Side-chain swaps in a minibinder against XisI

The target is the XisI protein from Cyanobacteriota.

Target sequence: MEKLTDKLTHYQQIVQQLLTGYAQSKPAYGELEVETIFDTQRNHYQIVHLGWHHKRWVHHCVMHLDIRNEKIWILYNSTEHDIADDLVNLGVPKQDIVLGFYPPFMREMSDYAVG

Starting binder sequence: MKEFIDAIKAIFGPNSHVEVVPDESDPDAIRVVVTNKETGDVVSDPIALELVERWKEELAQGAKRLPRVVQRKVKELAKIQERMAERRRRERRR

Predicted starting complex, target first:
């Protein structure tokens, strides 16, 4: 059984809390479902939109976070939620947040961690 | 879409080229791509189409500003691009 650190457990709780709350917002289009997909063993956290919109089957990820080396990596976010700011407001230091959707040279220019 | 691009151009200023392309990861999102005309540096970020459409409806009802989350995304991109340009100028001085 893998041993979890207090910091990792804390960040897991924050990430799951945030994404669960975000998932309660309904998409503007149709009757799409919003699902959270949490893998706490490998630390992958996603929000997926899925369902029928008119005659199209919709299935795509709108948000993806990882926890890597006790930092929160934001890997994708097309939603209205400002994840990085929300994490800071919950007490996550900026040096523990990585804008992973940017290449490293852009991360160097951000106020957040490079990795 | 022109109104959306113009609002973003207003934040970046005239030395930037702003375009909108499909996002490869989310078919219901666009990707805002901004190129610094002098350096060629490119920054980009995805935005859900529903946010753009919601804003167009608000604009028709008299709203004048981009949605808050879009403003924050665009301002973060602008900050990064300016810092990249500033680093290039510093490196050229010696």
């Amino acid at each position: 059984m893998e041993k979890l650190t207090d910091k990792l457990t804390h960040y897991q709780q924050i990430v799951q809390q945030l994404l669960t709350g975000y998932a309660q917002s309904k998409p503007a289009y149709g009757e799409l479902e919003v699902e959270t997909i949490f893998d706490t063993q490998r630390n992958h956290y996603q929000i997926v939109h899925l369902g029928w919109h008119h005659k199209r089957w919709v299935h795509h990820c709108v948000m993806h976070l990882d926890i890597r080396n006790e930092k929160i990596w934001i890997l994708y976010n097309s939603t209205e939620h400002d994840i990085a700011d929300d994490l800071v407001n919950l007490g996550v230091p900026k040096q523990d947040i990585v804008l992973g959707f940017y290449p490293p040279f852009m991360r160097e220019m951000s106020d957040y961690a490079v990795g | 879409m022109k109104e959306f691009i113009d609002a973003i151009k207003a934040i970046f200023g005239p030395n930037s080229h702003v375009e909108v392309v499909p996002d490869e990861s989310d078919p219901d999102a666009i990707r805002v791509v901004v190129t610094n005309k002098e350096t060629g540096d490119v920054v980009s970020d995805p935005i859900a189409l529903e946010l753009v459409e919601r804003w167009k409806e608000e604009l028709a009802q008299g709203a004048k500003r981009l949605p808050r989350v879009v403003q924050r995304k665009v301002k973060e991109l602008a900050k990064i691009q300016e810092r990249m340009a500033e680093r290039r100028r510093r490196e050229r001085r010696r």

All structures and binding outcomes here are computed predictions, not measurements.

1. Once A48L+R87N is in place, the binder is predicted to hold the target more loosely than the starting design, which remains the reference. Binder A48 originally makes a backbone-to-backbone hydrogen bond with target S78, while binder R87 forms a salt bridge with target E108 and rests against target M109. The variant has no reliable placement on the target. Leucine may crowd the close backbone approach, and asparagine has no charge for the bridge, but their effects cannot be separated.

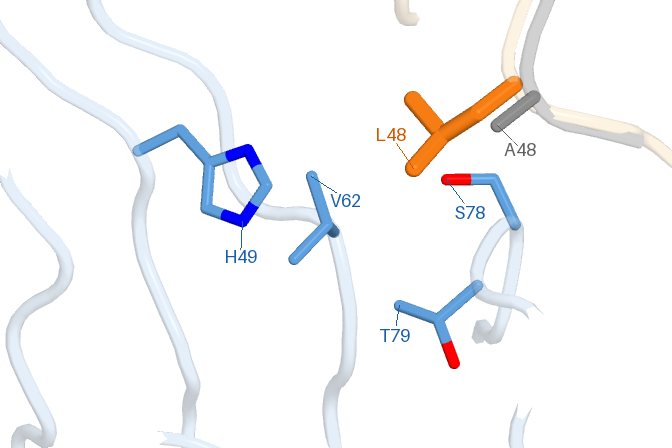
Binder swap A48L near target H49, V62, S78 and T79, with the old side chain gray, the new one orange and target residues blue. Only one of the repeated predictions is pictured each time, with dashes for its possible hydrogen bonds; the description keeps to bonds found in a majority of the models.

2. The L51I+R87M variant shows essentially unchanged predicted binding and is not kept. Binder I51 touches target T79 as well as E80. Binder M87 still meets target M109 but cannot pair with target E108, and the binder's D23, S25 and D26 lose their packing against target Y76. The salt bridge at binder position 87 thus appears dispensable, at least alongside I51.

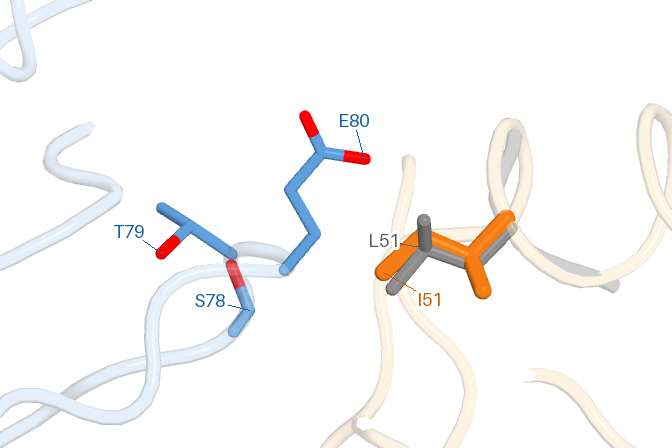
Binder swap L51I beside target S78, T79 and E80.

3. Placed in the reference, A48L+K73E seems unfavorable to predicted binding. In the reference, binder A48 and K73 hydrogen-bond to the backbone of target S78 and N77, respectively. No trustworthy complex emerges for the variant. Glutamate cannot donate the bond that lysine does, although A48L, shared with variant 1, could also be responsible.

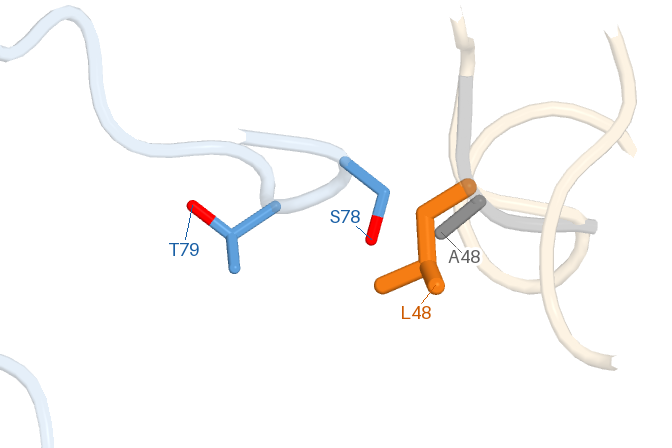
Binder swap A48L, overlaid on the reference pose, with target S78 and T79.

4. With D26Y+V42E+V69E+R83W, the binder is expected to bind far more loosely. The swaps remove binder D26, which hydrogen-bonds to target H60 and S78, and binder R83, which pairs with target D111 and bonds to the backbone of target M109. They also put acids at binder V69, against target E80, and binder V42, at the fringe of target M106. Lost polar bonds and charge repulsion are plausible causes, but the new arrangement is too uncertain to inspect.

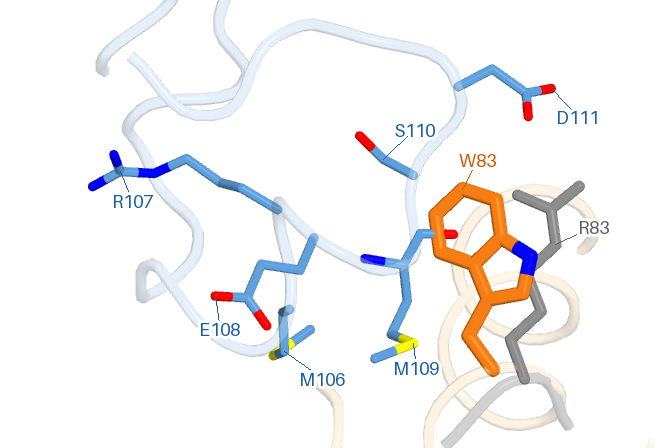
Binder swap R83W, overlaid on the reference pose, with target M106 through D111.

5. The I47N variant shows sharply reduced predicted binding. Binder I47 only grazes target S78, and the variant finds no convincing docking position, so direct contacts do not explain the loss. The isoleucine may instead support the binder's own fold, since it suits a strand and hydrophobic packing much better than asparagine does.

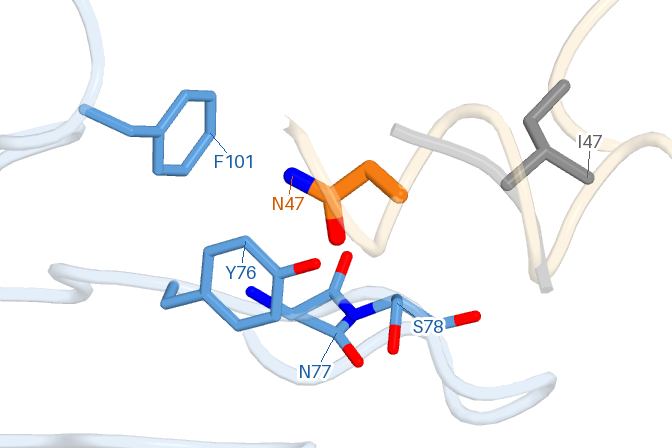
Binder swap I47N, overlaid on the reference pose, with target Y76, N77, S78 and F101.

6. In the model, D23L+A48T+E50D+I80F appears unfavorable to binding. Before the swaps, binder D23 hydrogen-bonds to target Y76, binder A48 and E50 bond to the backbone of target S78 and A28, and binder I80 nestles among target Y102, M106, M109 and S110. Afterward the binding geometry is unresolved. Leucine lacks a polar group, aspartate shortens the reach, and threonine and phenylalanine add bulk, so any of them might contribute.

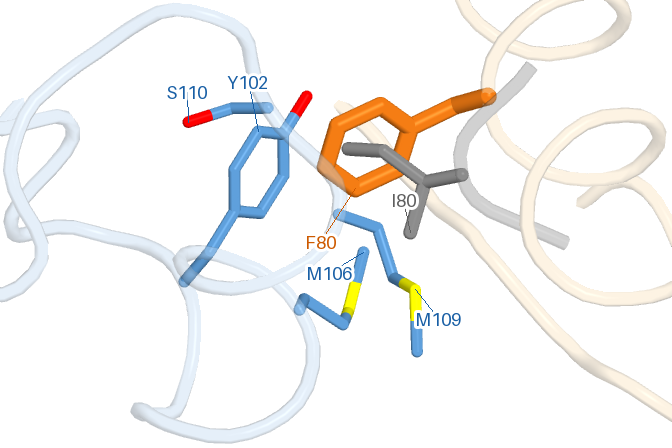
Binder swap I80F among target Y102, M106, M109 and S110.

7. Once D28N is made, the binder is predicted to bind about as before, and the reference stands. Binder N28 still lies against target H60, but its hydrogen bond moves from that histidine to target R56. Target Y76 loses binder D23 and S25 while gaining a hydrogen bond from binder D26, and binder E50 gains one to target H49. These exchanges seem to balance, suggesting that binder position 28 does not need a negative charge.

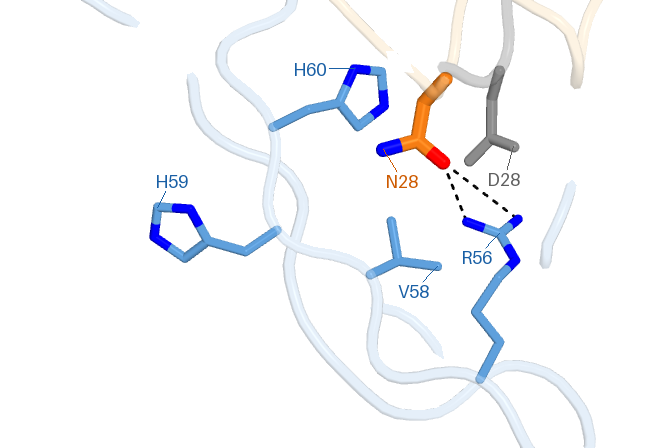
Binder swap D28N near target R56, V58, H59 and H60.

8. The D23T+D28L+L49F+R83Y variant shows much weaker computed binding. Leucine cannot reproduce the hydrogen bond from binder D28 to target H60, nor tyrosine the salt bridge from binder R83 to target D111. The other swaps alter binder D23, bonded to target Y76, and binder L49, which just brushes target Y29. Without a dependable model of the complex, no single swap can be blamed.

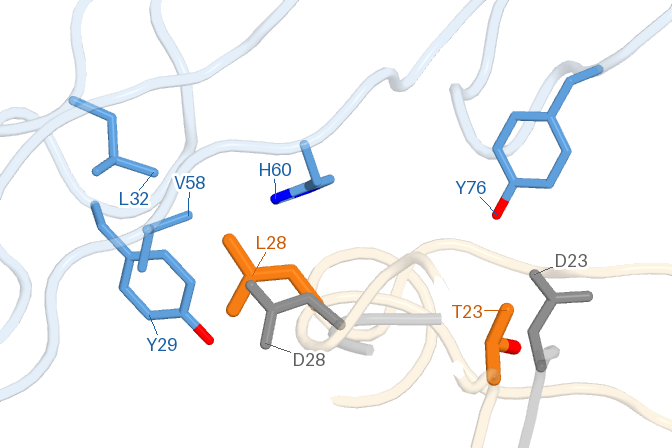
Binder swaps D28L and D23T with target Y29, L32, V58, H60 and Y76.

9. Introduced into the reference, A48L+L77Y looks detrimental to predicted binding. Binder L77 sits against target Y102, where a larger, more polar tyrosine may fit poorly, though the variant's own contacts cannot be established. Every variant containing A48L has fared worse. This hints that the site beside target S78 prefers a small residue, but the swap is never tested alone.

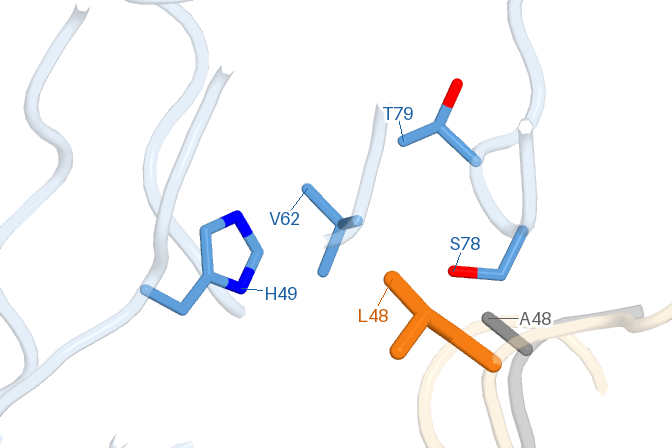
Binder swap A48L with target H49, V62, S78 and T79.

10. With P46Q in place, the binder is predicted to bind more tightly, and this variant becomes the reference. Binder P46 lies against target Y76 and S78, whereas Q46 keeps only the tyrosine. Its binder neighbor D45 now meets target F101 and hydrogen-bonds to target Y102. Target Y76 also trades binder D23 and S25 for a bond to binder D26, a shift that brings no net gain in variant 7. The likelier benefit is that removing proline's backbone constraint lets the strand present D45 to the target.

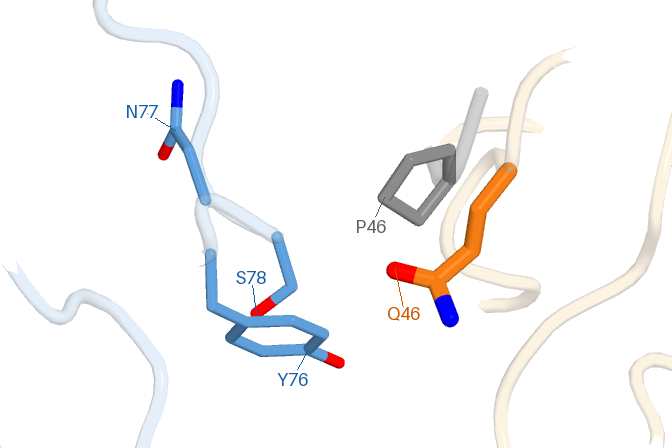
Binder swap P46Q beside target Y76, N77 and S78.

11. The R83F variant shows greatly reduced predicted binding. Binder R83 lies along target M109, hydrogen-bonds to its backbone and forms a salt bridge with target D111. Phenylalanine could offer packing but neither polar interaction, and no credible bound structure results. Because this swap stands alone, it suggests that the aromatic replacements of R83 also hurt variants 4 and 8.

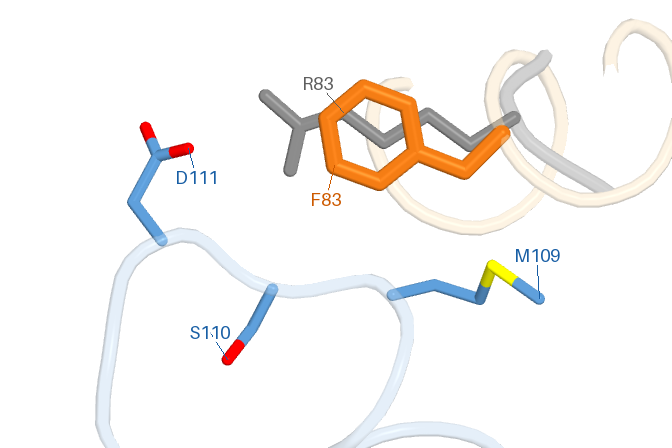
Binder swap R83F, overlaid on the reference pose, with target M109, S110 and D111.

12. Added to the reference, D28Y+R72K seems favorable to predicted binding, and both swaps are carried forward. Binder D28 by now scarcely reaches target H60, while Y28 packs against it, and binder D26 gains packing with target Y76. Binder K72 gives up the arginine's hydrogen bond to target Y112 but forms salt bridges with target D85 as well as D82. The gain may come from the aromatic contact, the better pairing with this acidic patch, or both.

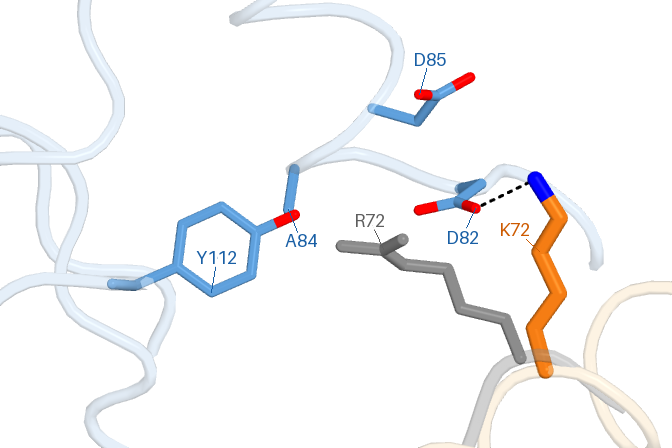
Binder swap R72K near target D82, A84, D85 and Y112.

13. Once L49G+R83K is introduced, the modelled binder holds the target far more loosely. Binder K83 keeps the same kinds of contact with target M109 and D111, and binder position 49 has no stable target contact before or after, so the swapped sites offer no direct explanation. Elsewhere, the contacts gained in variant 12 with target H60, Y76 and D85 disappear. Glycine may destabilize the binder's second helix, or lysine may imitate arginine imperfectly.

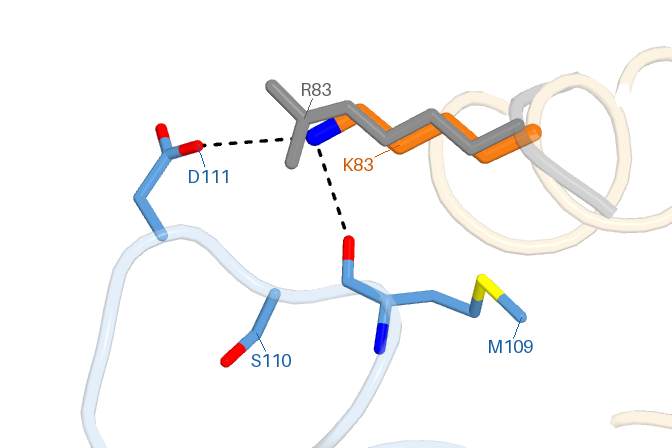
Binder swap R83K with target M109, S110 and D111.

14. The Q46S+V69E variant shows reduced binding in the prediction. At binder position 46, serine loses only a marginal contact with target Y76. Binder E69 still lies against target E80, as valine does, but now brings like charges together, and binder K72 loses its bridge to target D85. Repulsion is the more plausible cause, although the pair does not isolate it.

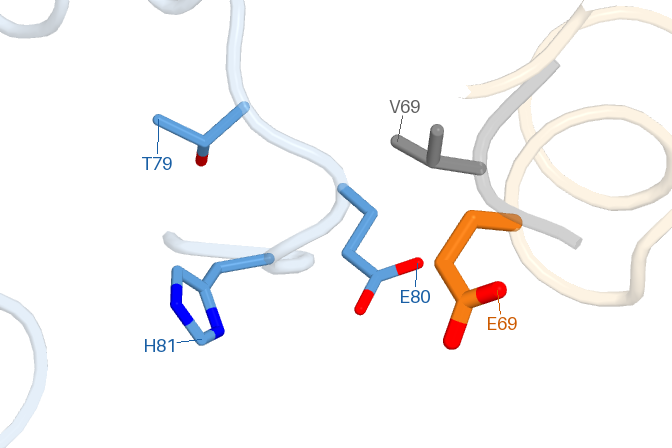
Binder swap V69E beside target T79, E80 and H81.

15. In the reference background, R54L+G62R appears strongly unfavorable to predicted binding. Binder R54 forms a salt bridge with target E80 that leucine cannot supply. Binder G62 has no lasting target contact, but its loop may depend on glycine's flexibility. The variant cannot be placed on the target with any certainty, so both explanations stay open.

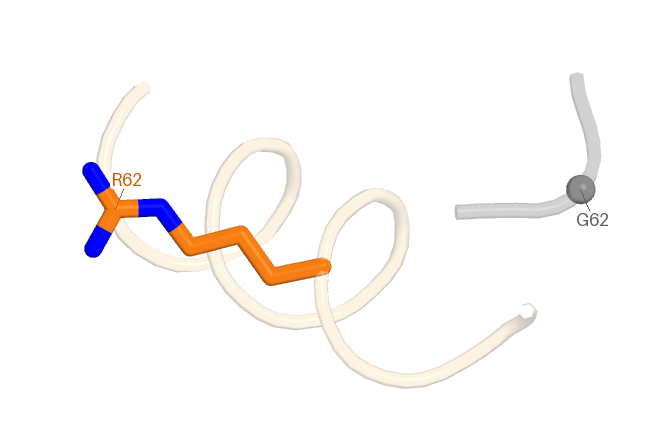
Binder swap G62R, overlaid on the reference pose, with no target residue near enough to draw.

16. With Y28R+A63N+V69M+E76Q, the binder is expected to bind more tightly, making this the new reference. Binder R28 retains packing against target H60 and adds hydrogen bonds to target H60, Y76 and the backbone of C61. Binder M69 extends past target E80 to D82 without bringing a negative charge. Binder Q76 keeps its predecessor's contact with target Y102, binder N63 stays off the interface, and binder R87 regains its bridge to target E108. The arginine's new bonds are an attractive explanation, but credit belongs to the set.

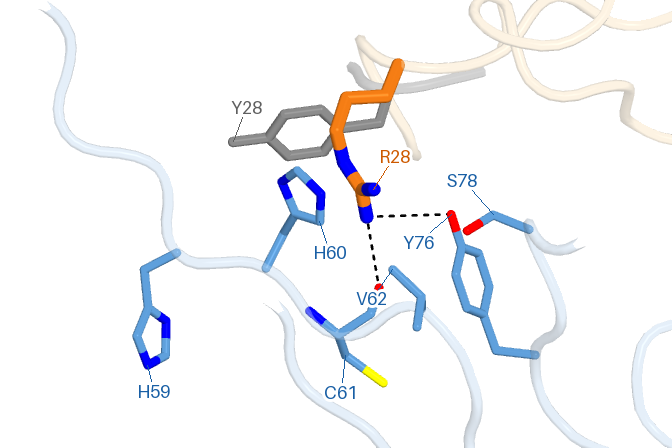
Binder swap Y28R with target H59, H60, C61, V62, Y76 and S78.

17. The R54L+R83K variant shows much poorer predicted binding. Binder L54 still touches target E80 but loses the salt bridge, while binder K83 again preserves the contacts with target M109 and D111. Binder D26 loses packing against target Y76, and binder R87 loses its bridge to target E108. Each swap has appeared in an earlier large loss, which casts suspicion on both without separating them.

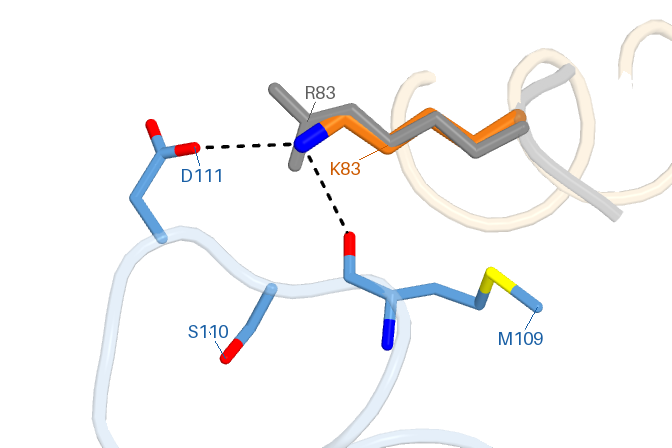
Binder swap R83K beside target M109, S110 and D111.

18. Placed in the reference, L51R seems inconsequential for predicted binding and is not retained. Binder R51 keeps leucine's packing against target E80, adds a salt bridge to it and hydrogen-bonds to the backbone of target S78. However, binder R54 loses its own bridge to that glutamate, and binder D26 loses packing against target Y76. One arginine apparently takes over the other's partner, leaving little net gain.

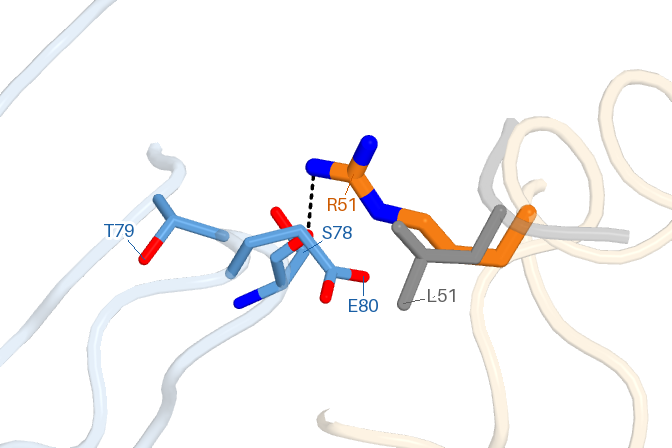
Binder swap L51R with target S78, T79 and E80.

The best design is variant 16, which is predicted to bind far better than the starting binder and differs from it by D28R+P46Q+A63N+V69M+R72K+E76Q.

Final binder sequence: MKEFIDAIKAIFGPNSHVEVVPDESDPRAIRVVVTNKETGDVVSDQIALELVERWKEELAQGNKRLPRMVQKKVKQLAKIQERMAERRRRERRR

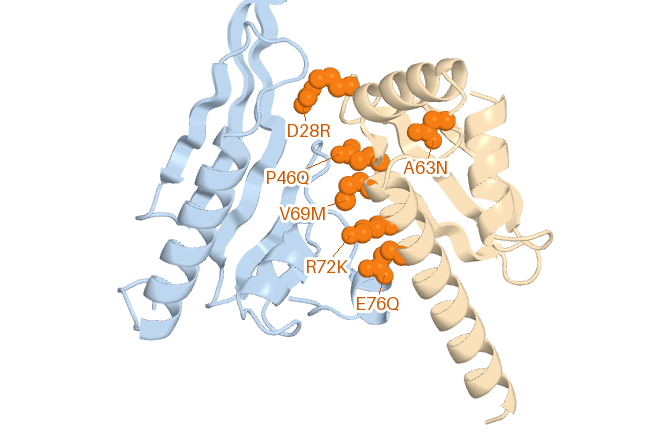
The final complex, with the target pale blue, the binder pale orange and side chains that differ from the start shown as orange spheres.

The predictions favor a binder that covers the target's hydrophobic patch and meets the nearby acids with positive charge. On the binder's third helix, L77, I80 and M84 supply nonpolar packing across target Y102, F105, M106 and M109. Binder R54, K72 and R87 pair with target E80, D82 and E108, respectively, and binder K79 and R83 both pair with target D111. Arginine at 83 is the best-supported requirement among these, while the charge at 87 seems negotiable.

Around target H60 and Y76, the predictions favor binder D26 together with a long hydrogen-bond donor such as arginine at 28. In the binder's strand they prefer glutamine to proline at 46, with D45 free to reach target Y102, and isoleucine to asparagine at 47. An uncharged side chain such as methionine suits binder position 69. The changes to avoid in the binder are an aromatic residue at 83 and asparagine at 47 and, on the weaker evidence of combined swaps, added bulk at 48, an acid at 69, leucine at 54 and even lysine at 83.